The target is the bacterial addiction module toxin RelE: MSWGEVELESEVDEWFDTLDQEDRETAAFHVDLLAERGVLLGEPYTRQLRGKLRDLRLHLHREVVRITCWVAPCRRIILLTAFHEQRMHESAEIERAWRAMQRCIVEAHTADEE

The starting binder is a nanobody, numbered sequentially along its chain rather than by an antibody scheme: QVQLVESGGGLVQAGGSLRLSCAASGFTFSNYDMGWYRQAPGKQRELVAAIYKDGSTDYGDSVKGRFTISRGNAKNTVYLQMNSLSVEDTAVYYCARGLAGPRSSMRERTIAYWGQGTQVTVSS

Structure prediction before any mutation:
Amino acid sequence: MSWGEVELESEVDEWFDTLDQEDRETAAFHVDLLAERGVLLGEPYTRQLRGKLRDLRLHLHREVVRITCWVAPCRRIILLTAFHEQRMHESAEIERAWRAMQRCIVEAHTADEE
Amino acid sequence: QVQLVESGGGLVQAGGSLRLSCAASGFTFSNYDMGWYRQAPGKQRELVAAIYKDGSTDYGDSVKGRFTISRGNAKNTVYLQMNSLSVEDTAVYYCARGLAGPRSSMRERTIAYWGQGTQVTVSS
Repeated sequence: MSWGEVELESEVDEWFDTLDQEDRETAAFHVDLLAERGVLLGEPYTRQLRGKLRDLRLHLHREVVRITCWVAPCRRIILLTAFHEQRMHESAEIERAWRAMQRCIVEAHTADEE
Repeated sequence: QVQLVESGGGLVQAGGSLRLSCAASGFTFSNYDMGWYRQAPGKQRELVAAIYKDGSTDYGDSVKGRFTISRGNAKNTVYLQMNSLSVEDTAVYYCARGLAGPRSSMRERTIAYWGQGTQVTVSS
């Protein structure tokens, strides 16, 4: 039984479409792990960045890509942004992902009033 | 390791029927959406049918009413029953597995796992 559902924001969806077959299979394997383990999928697969914001670190054929994510209500894992691991821009990418998460929270809050 | 192996393709006369099977392994079959795509020579690959983990189904417009997708979770197998075949159904048919996620996971751009394909040829 899987833990929950994974949802891709448009940036991650578009990034996924750019991958060759080998890398797409690698990325899909990690998405499968997130769905099966959810909050139990911790280090070394995911780590906390800031508050509810986490990332998933993927070792693809020629590059390392970090996929930012957060666990939304109703056991949903939302994949927010994707960026290549380049240290000089990490803070900007974390801030960008944080803002994307905050937009998701606002949208989920309005939908979650049940 | 995820593996998808199609079988049941072949040559059939127009108006005939075929049943395709896709044996799946390397994952918890009942947790995933599954589907069939096809690609005719010189054409883009297109969705033929999808069967979601909740049991609901979707079909391409050109096959609706003629094809039926089903799954046997105990046998880890997806089936495609193809009736009233015409020459326009000639193609390589591929089994596909969706991502662990919502129904949109059966979009071609997010499919990571494909079978090797099985040829279906419909003669007039």

The site combines a hydrophobic patch around the target's helical Phe16 and Ala28 with an acidic rim that includes Asp13, Asp17, Asp32 and, on a strand, Glu5. The nanobody meets it mainly through CDR3, with help from CDR1 and CDR2. Every structure and outcome here is a prediction, with no binding experiment behind it.

Each mutant makes its swaps in the incumbent, the best binder so far, and they are kept only if it comes out ahead.

What happens with R109S, A112G and Y113L in CDR3? Arg109 forms a salt bridge with target Asp13, Ala112 contacts target Gln21 and Arg24, and Tyr113 lies against target Glu25 and Ala28.

The mutant is expected to reduce affinity sharply, and no reliable complex emerges. Losing a charge pair and an aromatic contact together may be responsible.

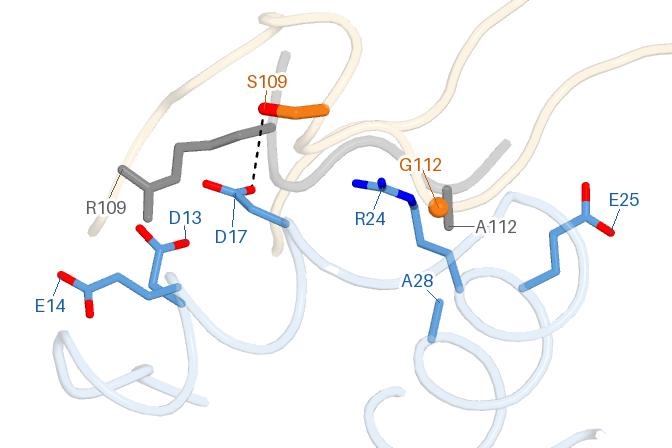
R109S and A112G near target Asp13, Asp17 and Arg24, with old side chains gray, new ones orange and target residues blue. These views use one predicted model apiece and draw its polar contacts as dashes; the description keeps to bonds found in a majority of the models.

How do A100Y, G101M and E108W fare? In CDR3, Ala100 and Gly101 skim target Val6 and its surroundings, while Glu108 grazes target Arg24.

They are predicted to be very damaging, leaving the binder's placement uncertain. Light contact need not mean spare room, and these bulky side chains may crowd the loop.

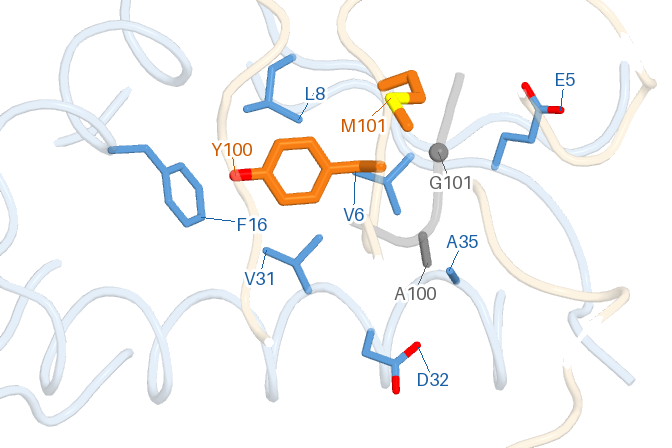
A100Y and G101M beside target Val6, Leu8 and Val31.

What follows from N31Y, R97Y and R109E? Asn31 in CDR1 brushes the target's N-terminus, while Arg97 and Arg109 pair with target Asp32 and Asp13, respectively.

This mutant comes out far behind in the prediction, with no dependable docking. Removing positive charges and adding a negative one probably suits the acidic rim poorly.

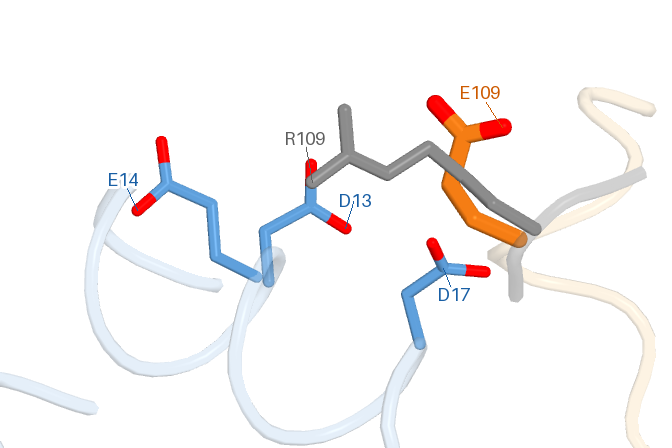
R109E, laid onto the incumbent's pose, near target Asp13 and Asp17.

Where do K53N, P102V and I111D lead? Lys53 in CDR2 pairs with target Glu5; in CDR3, Pro102 rests on target Glu7 and the Ile111 backbone hydrogen-bonds to target Arg24.

The set is predicted to be very harmful. Without a trustworthy structure, the shift toward negative charge is only one possible cause.

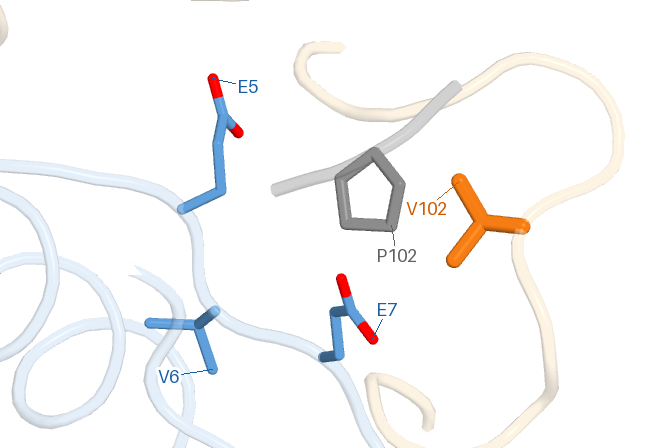
P102V, placed on the incumbent's pose, beside target Glu5, Val6 and Glu7.

What about K53H, L99F and R109K? Lys53 and Arg109 bridge to target Glu5 and Asp13, and Leu99 in CDR3 sits on target Phe16 and Ala28.

This mutant is expected to enhance affinity and becomes the incumbent. Phe99 keeps the leucine's partners and adds target Leu8, Ala27 and Val31. Both salt bridges go, but binder Arg107 gains one with target Asp17, and binder Asn31 hydrogen-bonds to target Ser2. Fuller coverage of the hydrophobic patch plausibly helps in this loop, though no swap is tested alone.

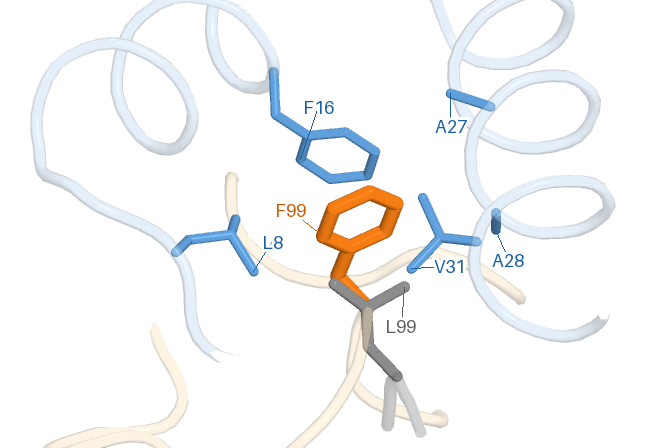
L99F among target Leu8, Phe16, Ala27, Ala28 and Val31.

How does the new incumbent respond to F99W, T110D and I111R? Phe99 covers the hydrophobic patch, while Thr110 in CDR3 lightly touches target Asp13, Phe16 and Asp17, and Ile111 grazes target Gln21 and Arg24.

The result is far inferior by the score and has no settled binding mode. Tryptophan may be too large, and Asp110 could repel the target's aspartates.

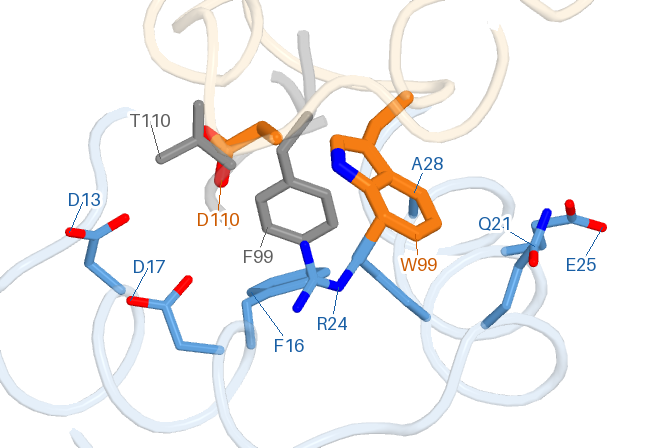
F99W and T110D near target Asp13, Phe16 and Asp17.

What do F99P, R103Y and I111V do? Phe99 occupies the patch, Arg103 in CDR3 forms a salt bridge with target Asp13, and Ile111 makes only glancing contact.

They are predicted to be severely damaging. The complex cannot be modelled with confidence, but giving up the ring's packing along with a charge pair is a plausible cause.

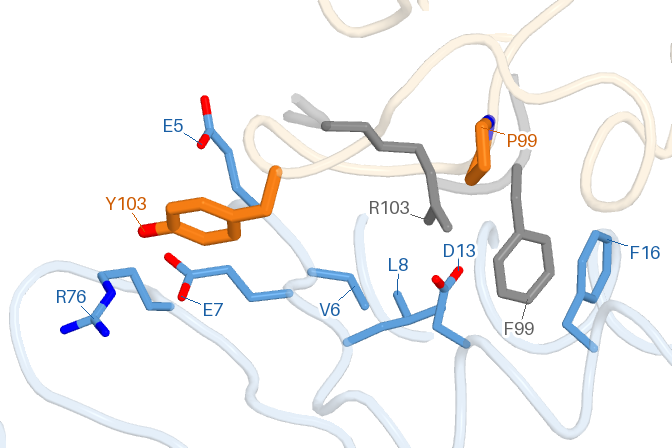
F99P and R103Y, overlaid on the incumbent's pose, with target Leu8, Asp13 and Phe16.

And if F99P and I111V come with T110Y instead, replacing the threonine that skims target Asp13, Phe16 and Asp17?

The mutant comes out behind in the prediction. The binder shifts, and Pro99 leaves the patch while Tyr110 reaches target Leu8 and Phe16 and hydrogen-bonds to target Asp13. New salt bridges form, but CDR1 loses its bonds to target Ser2 and Asp32, and the gains apparently fall short of the losses.

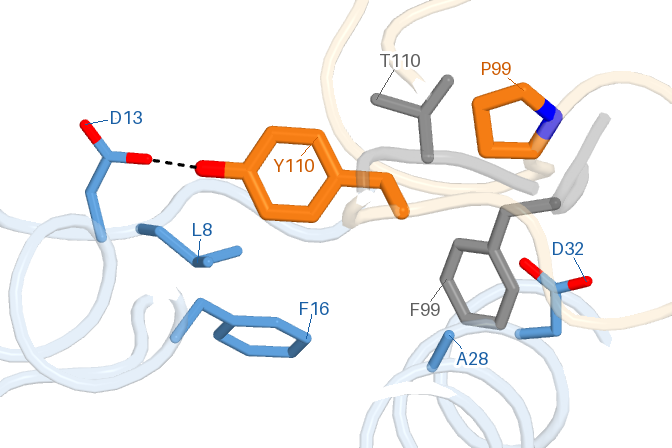
F99P and T110Y near target Leu8, Asp13 and Phe16, with the old binder laid onto the new pose.

What is the effect of Y32L, K109R and T110Y? Binder Tyr32 in CDR1 hydrogen-bonds to target Asp32, Lys109 leans on target Asp17, and Thr110 sits at the patch's edge.

A large drop in affinity is expected, and no convincing pose appears. Leucine cannot make the tyrosine's hydrogen bond, and Tyr110 may compete with Phe99 for space.

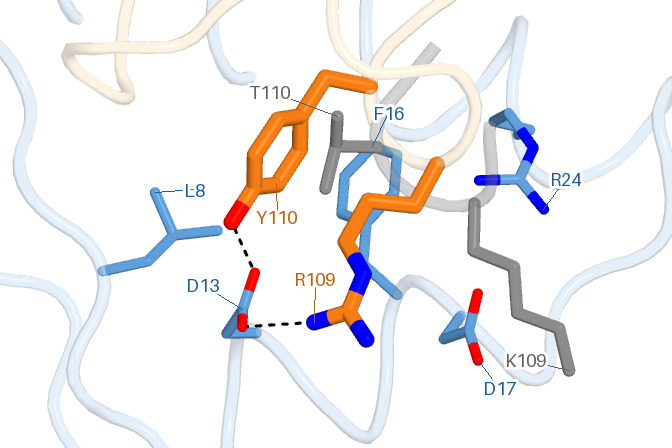
K109R and T110Y beside target Asp13, Phe16 and Asp17.

How do F99V, G101V and R103A compare? Phe99 spans the patch, Gly101 brushes target Val6, and Arg103 pairs with target Asp13.

They fall far behind in the prediction, with the docking unresolved. Reduced packing, a lost salt bridge and a branched residue in place of flexible glycine could each contribute.

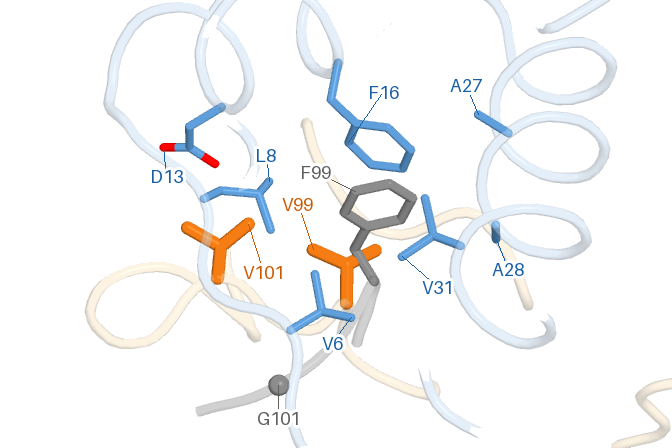
F99V and G101V, set on the incumbent's pose, near target Val6, Leu8 and Phe16.

What comes of F99S, G101S and T110R, which replace the ring on the patch, the glycine by target Val6 and the threonine by target Phe16?

The combination is predicted to be very harmful and yields no reliable structure. Small, polar serine probably covers the hydrophobic surface poorly, and arginine may not fit at position 110 despite the nearby acids.

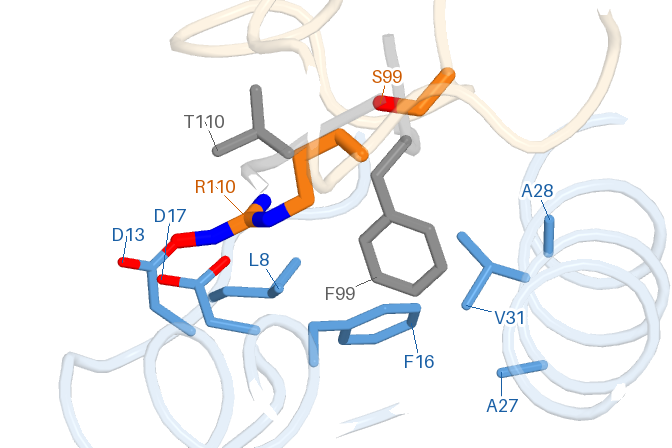
F99S and T110R with target Leu8, Asp13, Phe16 and Asp17.

Where do Y32L, F99L and T110Y land? Binder Tyr32 bonds to target Asp32, Phe99 fills the patch, and Thr110 borders it.

This mutant is inferior by the score. Leu32 makes no lasting contact, and Leu99 no longer reaches target Leu8 or Ala27. Tyr110 settles against target Leu8 and Phe16, and Lys109 bridges to target Asp13 and Asp17, seemingly without making up the difference.

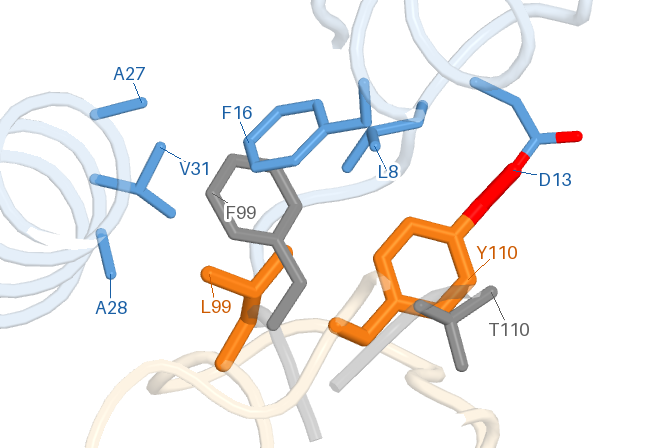
F99L and T110Y among target Leu8, Asp13, Phe16 and Ala28.

What of the conservative set F99L, R107K and K109R? Phe99 lies on the patch, Arg107 in CDR3 bridges to target Asp13 and Asp17, and Lys109 rests against the latter.

It is expected to reduce affinity. Arg109 gains a salt bridge with target Asp13, but Lys107 has no stable partner and Leu99 covers less of the patch. Preserving charge and hydrophobicity evidently need not preserve contacts.

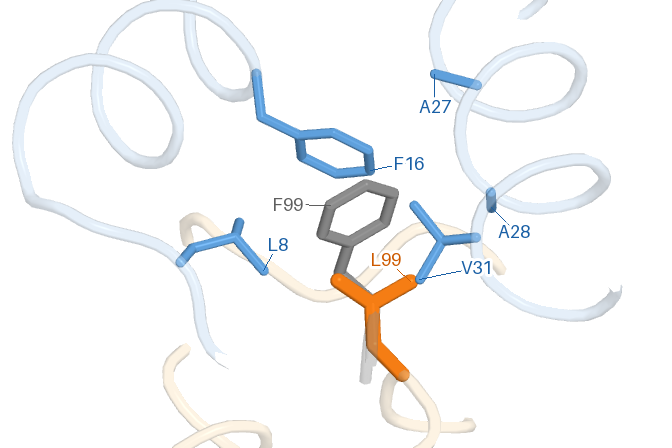
F99L facing target Leu8, Phe16, Ala27, Ala28 and Val31.

How does the binder take Y32K, F99R and Y113L? These aromatic residues meet target Asp32, the hydrophobic patch, and target Glu25 and Ala28, respectively.

The swaps are predicted to be highly damaging, and no credible arrangement is found. Even on an acidic target, placing arginine's charge against a hydrophobic patch is likely to be costly.

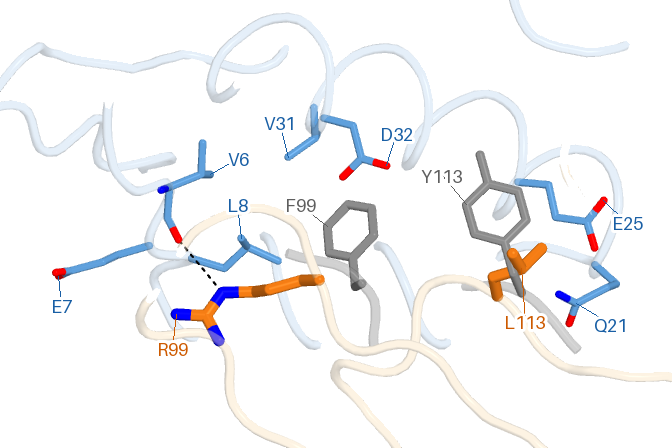
F99R and Y113L near target Leu8, Glu25 and Val31.

What results from H53K, K109R and T110F? His53 grazes target Glu5, Lys109 contacts target Asp17, and Thr110 skims target Phe16.

The mutant is far inferior by the score, with an uncertain pose. Since the first two swaps restore starting residues, suspicion falls on Phe110, which may crowd Phe99.

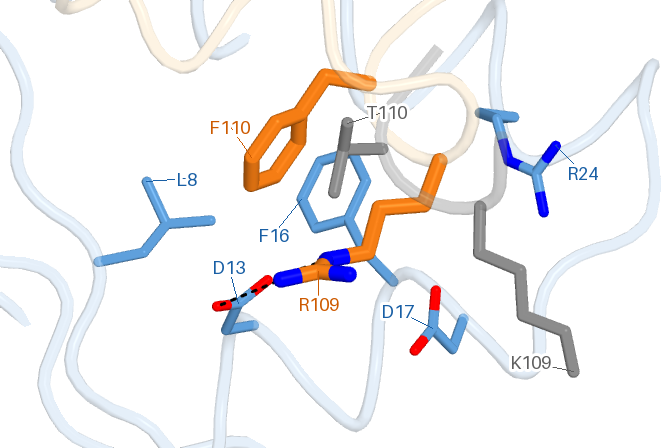
K109R and T110F beside target Leu8, Phe16 and Asp17.

What happens with Y32H, P102H and T110G? Binder Tyr32 hydrogen-bonds to target Asp32, Pro102 now brushes target Glu5 and Val6, and Thr110 lightly touches target Asp13, Phe16 and Asp17.

This mutant is predicted to be highly advantageous and becomes the incumbent. His102 nestles against target Leu8, Asp13 and Phe16, hydrogen-bonding to target Asp17 and the Asp13 backbone. The Gly101 backbone pairs with that of target Leu8, and the Arg103 backbone bonds to target Asp13. His32 keeps only slight contact, and Arg107 loses its bridge to target Asp13. Gly110 may make room for the histidine to seat the loop, though the swaps' contributions cannot be separated.

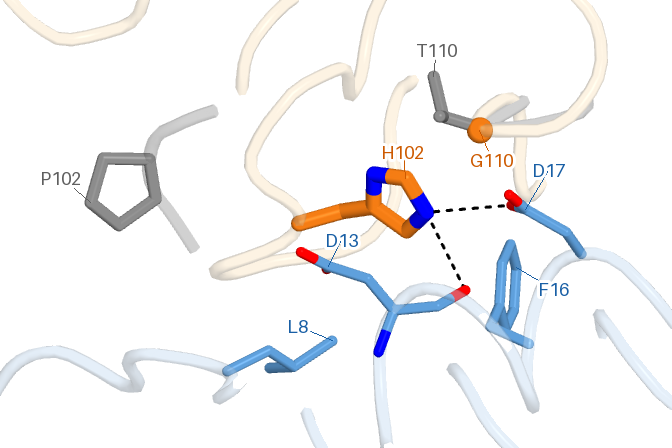
P102H and T110G with target Leu8, Asp13, Phe16 and Asp17, the old binder laid onto the new pose.

How do H53K, F99V and K109R fare from here? His53 grazes target Glu5, Phe99 spans the patch, and Lys109 contacts target Asp17 and Arg24.

They come out ahead in the prediction, and all are carried forward. Lys53 recovers the salt bridge with target Glu5, Arg109 keeps the lysine's contacts, and Val99 sits against target Phe16 and Arg24. The restored charge pair may supply the gain, while a large ring at position 99 may matter less now that His102 covers target Leu8.

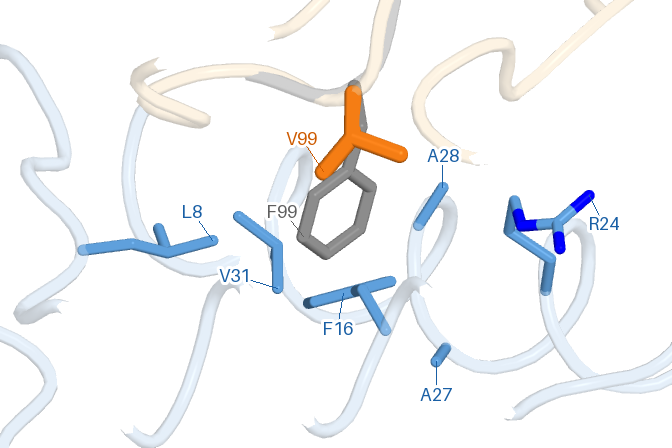
F99V near target Leu8, Phe16, Arg24 and Ala28.

What do R109K, G110I and Y113H bring? Arg109 contacts target Asp17 and Arg24, Gly110 just reaches target Asp17, and Tyr113 lies on target Glu25.

Affinity is expected to fall steeply, and the binder cannot be placed reliably. Lysine served at position 109 in earlier incumbents, so bulk at 110 or the loss of Tyr113 is the likelier cause.

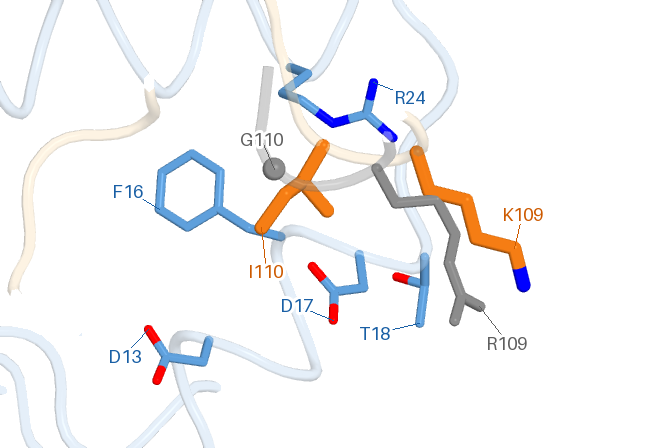
R109K and G110I, mapped onto the incumbent's pose, near target Phe16, Asp17 and Arg24.

Where do T28N, A100I and Y113R lead? Binder Thr28 in CDR1 hydrogen-bonds to target Glu36, Ala100 skims target Val31 and its surroundings, and Tyr113 rests on target Glu25.

The mutant is predicted to be harmful. Ile100 gains packing against target Val31 and Arg113 forms a salt bridge with target Glu25, while Asn28 loses the hydrogen bond. These contacts do not clearly explain the decline.

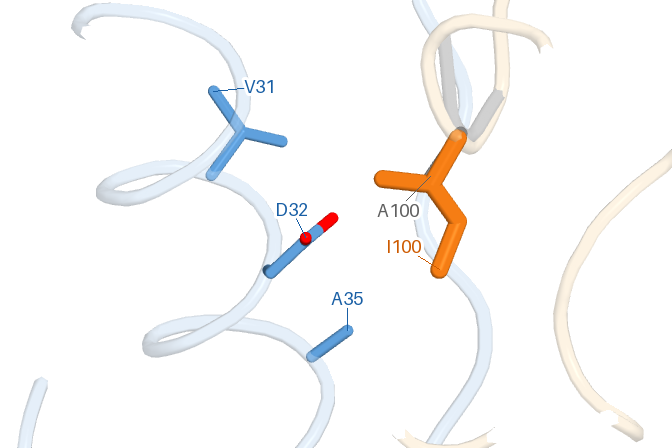
A100I beside target Val31, Asp32 and Ala35.

The best design overall is the incumbent produced by H53K, F99V and K109R: QVQLVESGGGLVQAGGSLRLSCAASGFTFSNHDMGWYRQAPGKQRELVAAIYKDGSTDYGDSVKGRFTISRGNAKNTVYLQMNSLSVEDTAVYYCARGVAGHRSSMRERGIAYWGQGTQVTVSS

It differs from the start by Y32H, L99V, P102H and T110G, since Lys53 and Arg109 have returned. It comes out far ahead of the start in the prediction, with a confidently modelled interface.

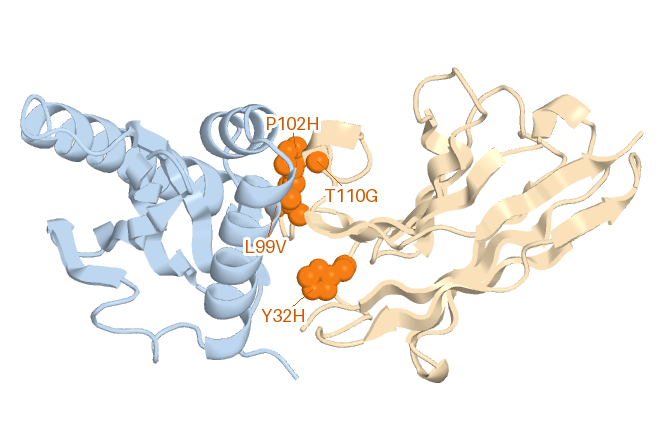
The final complex, with the target pale blue, the binder pale orange and side chains that differ from the start as orange spheres.

The predictions favor a CDR3 that lies close along target Leu8, Asp13 and Asp17. Histidine at binder position 102 offers both packing and hydrogen bonds, flanked by backbone bonds from Gly101 and Arg103 and accompanied by glycine at 110. Position 99 needs a hydrophobic side chain against target Phe16, with a size that depends on the loop: phenylalanine featured in the best design with Pro102, and valine suffices alongside His102 and Gly110.

Around that core, they favor positive charges facing the acidic rim: binder Lys53 at target Glu5, Arg97 at target Asp32, Arg103 at target Glu9 and Arg109 against target Asp17. Binder Thr28 and Asn31 add hydrogen bonds at the edge, and Tyr113 covers target Glu25. Since swaps always came in groups, the warnings are inferences: avoid bulky or charged residues at 110, polar residues, proline or tryptophan at 99, replacements for Gly101 or Tyr113, and new acidic side chains facing the target's own.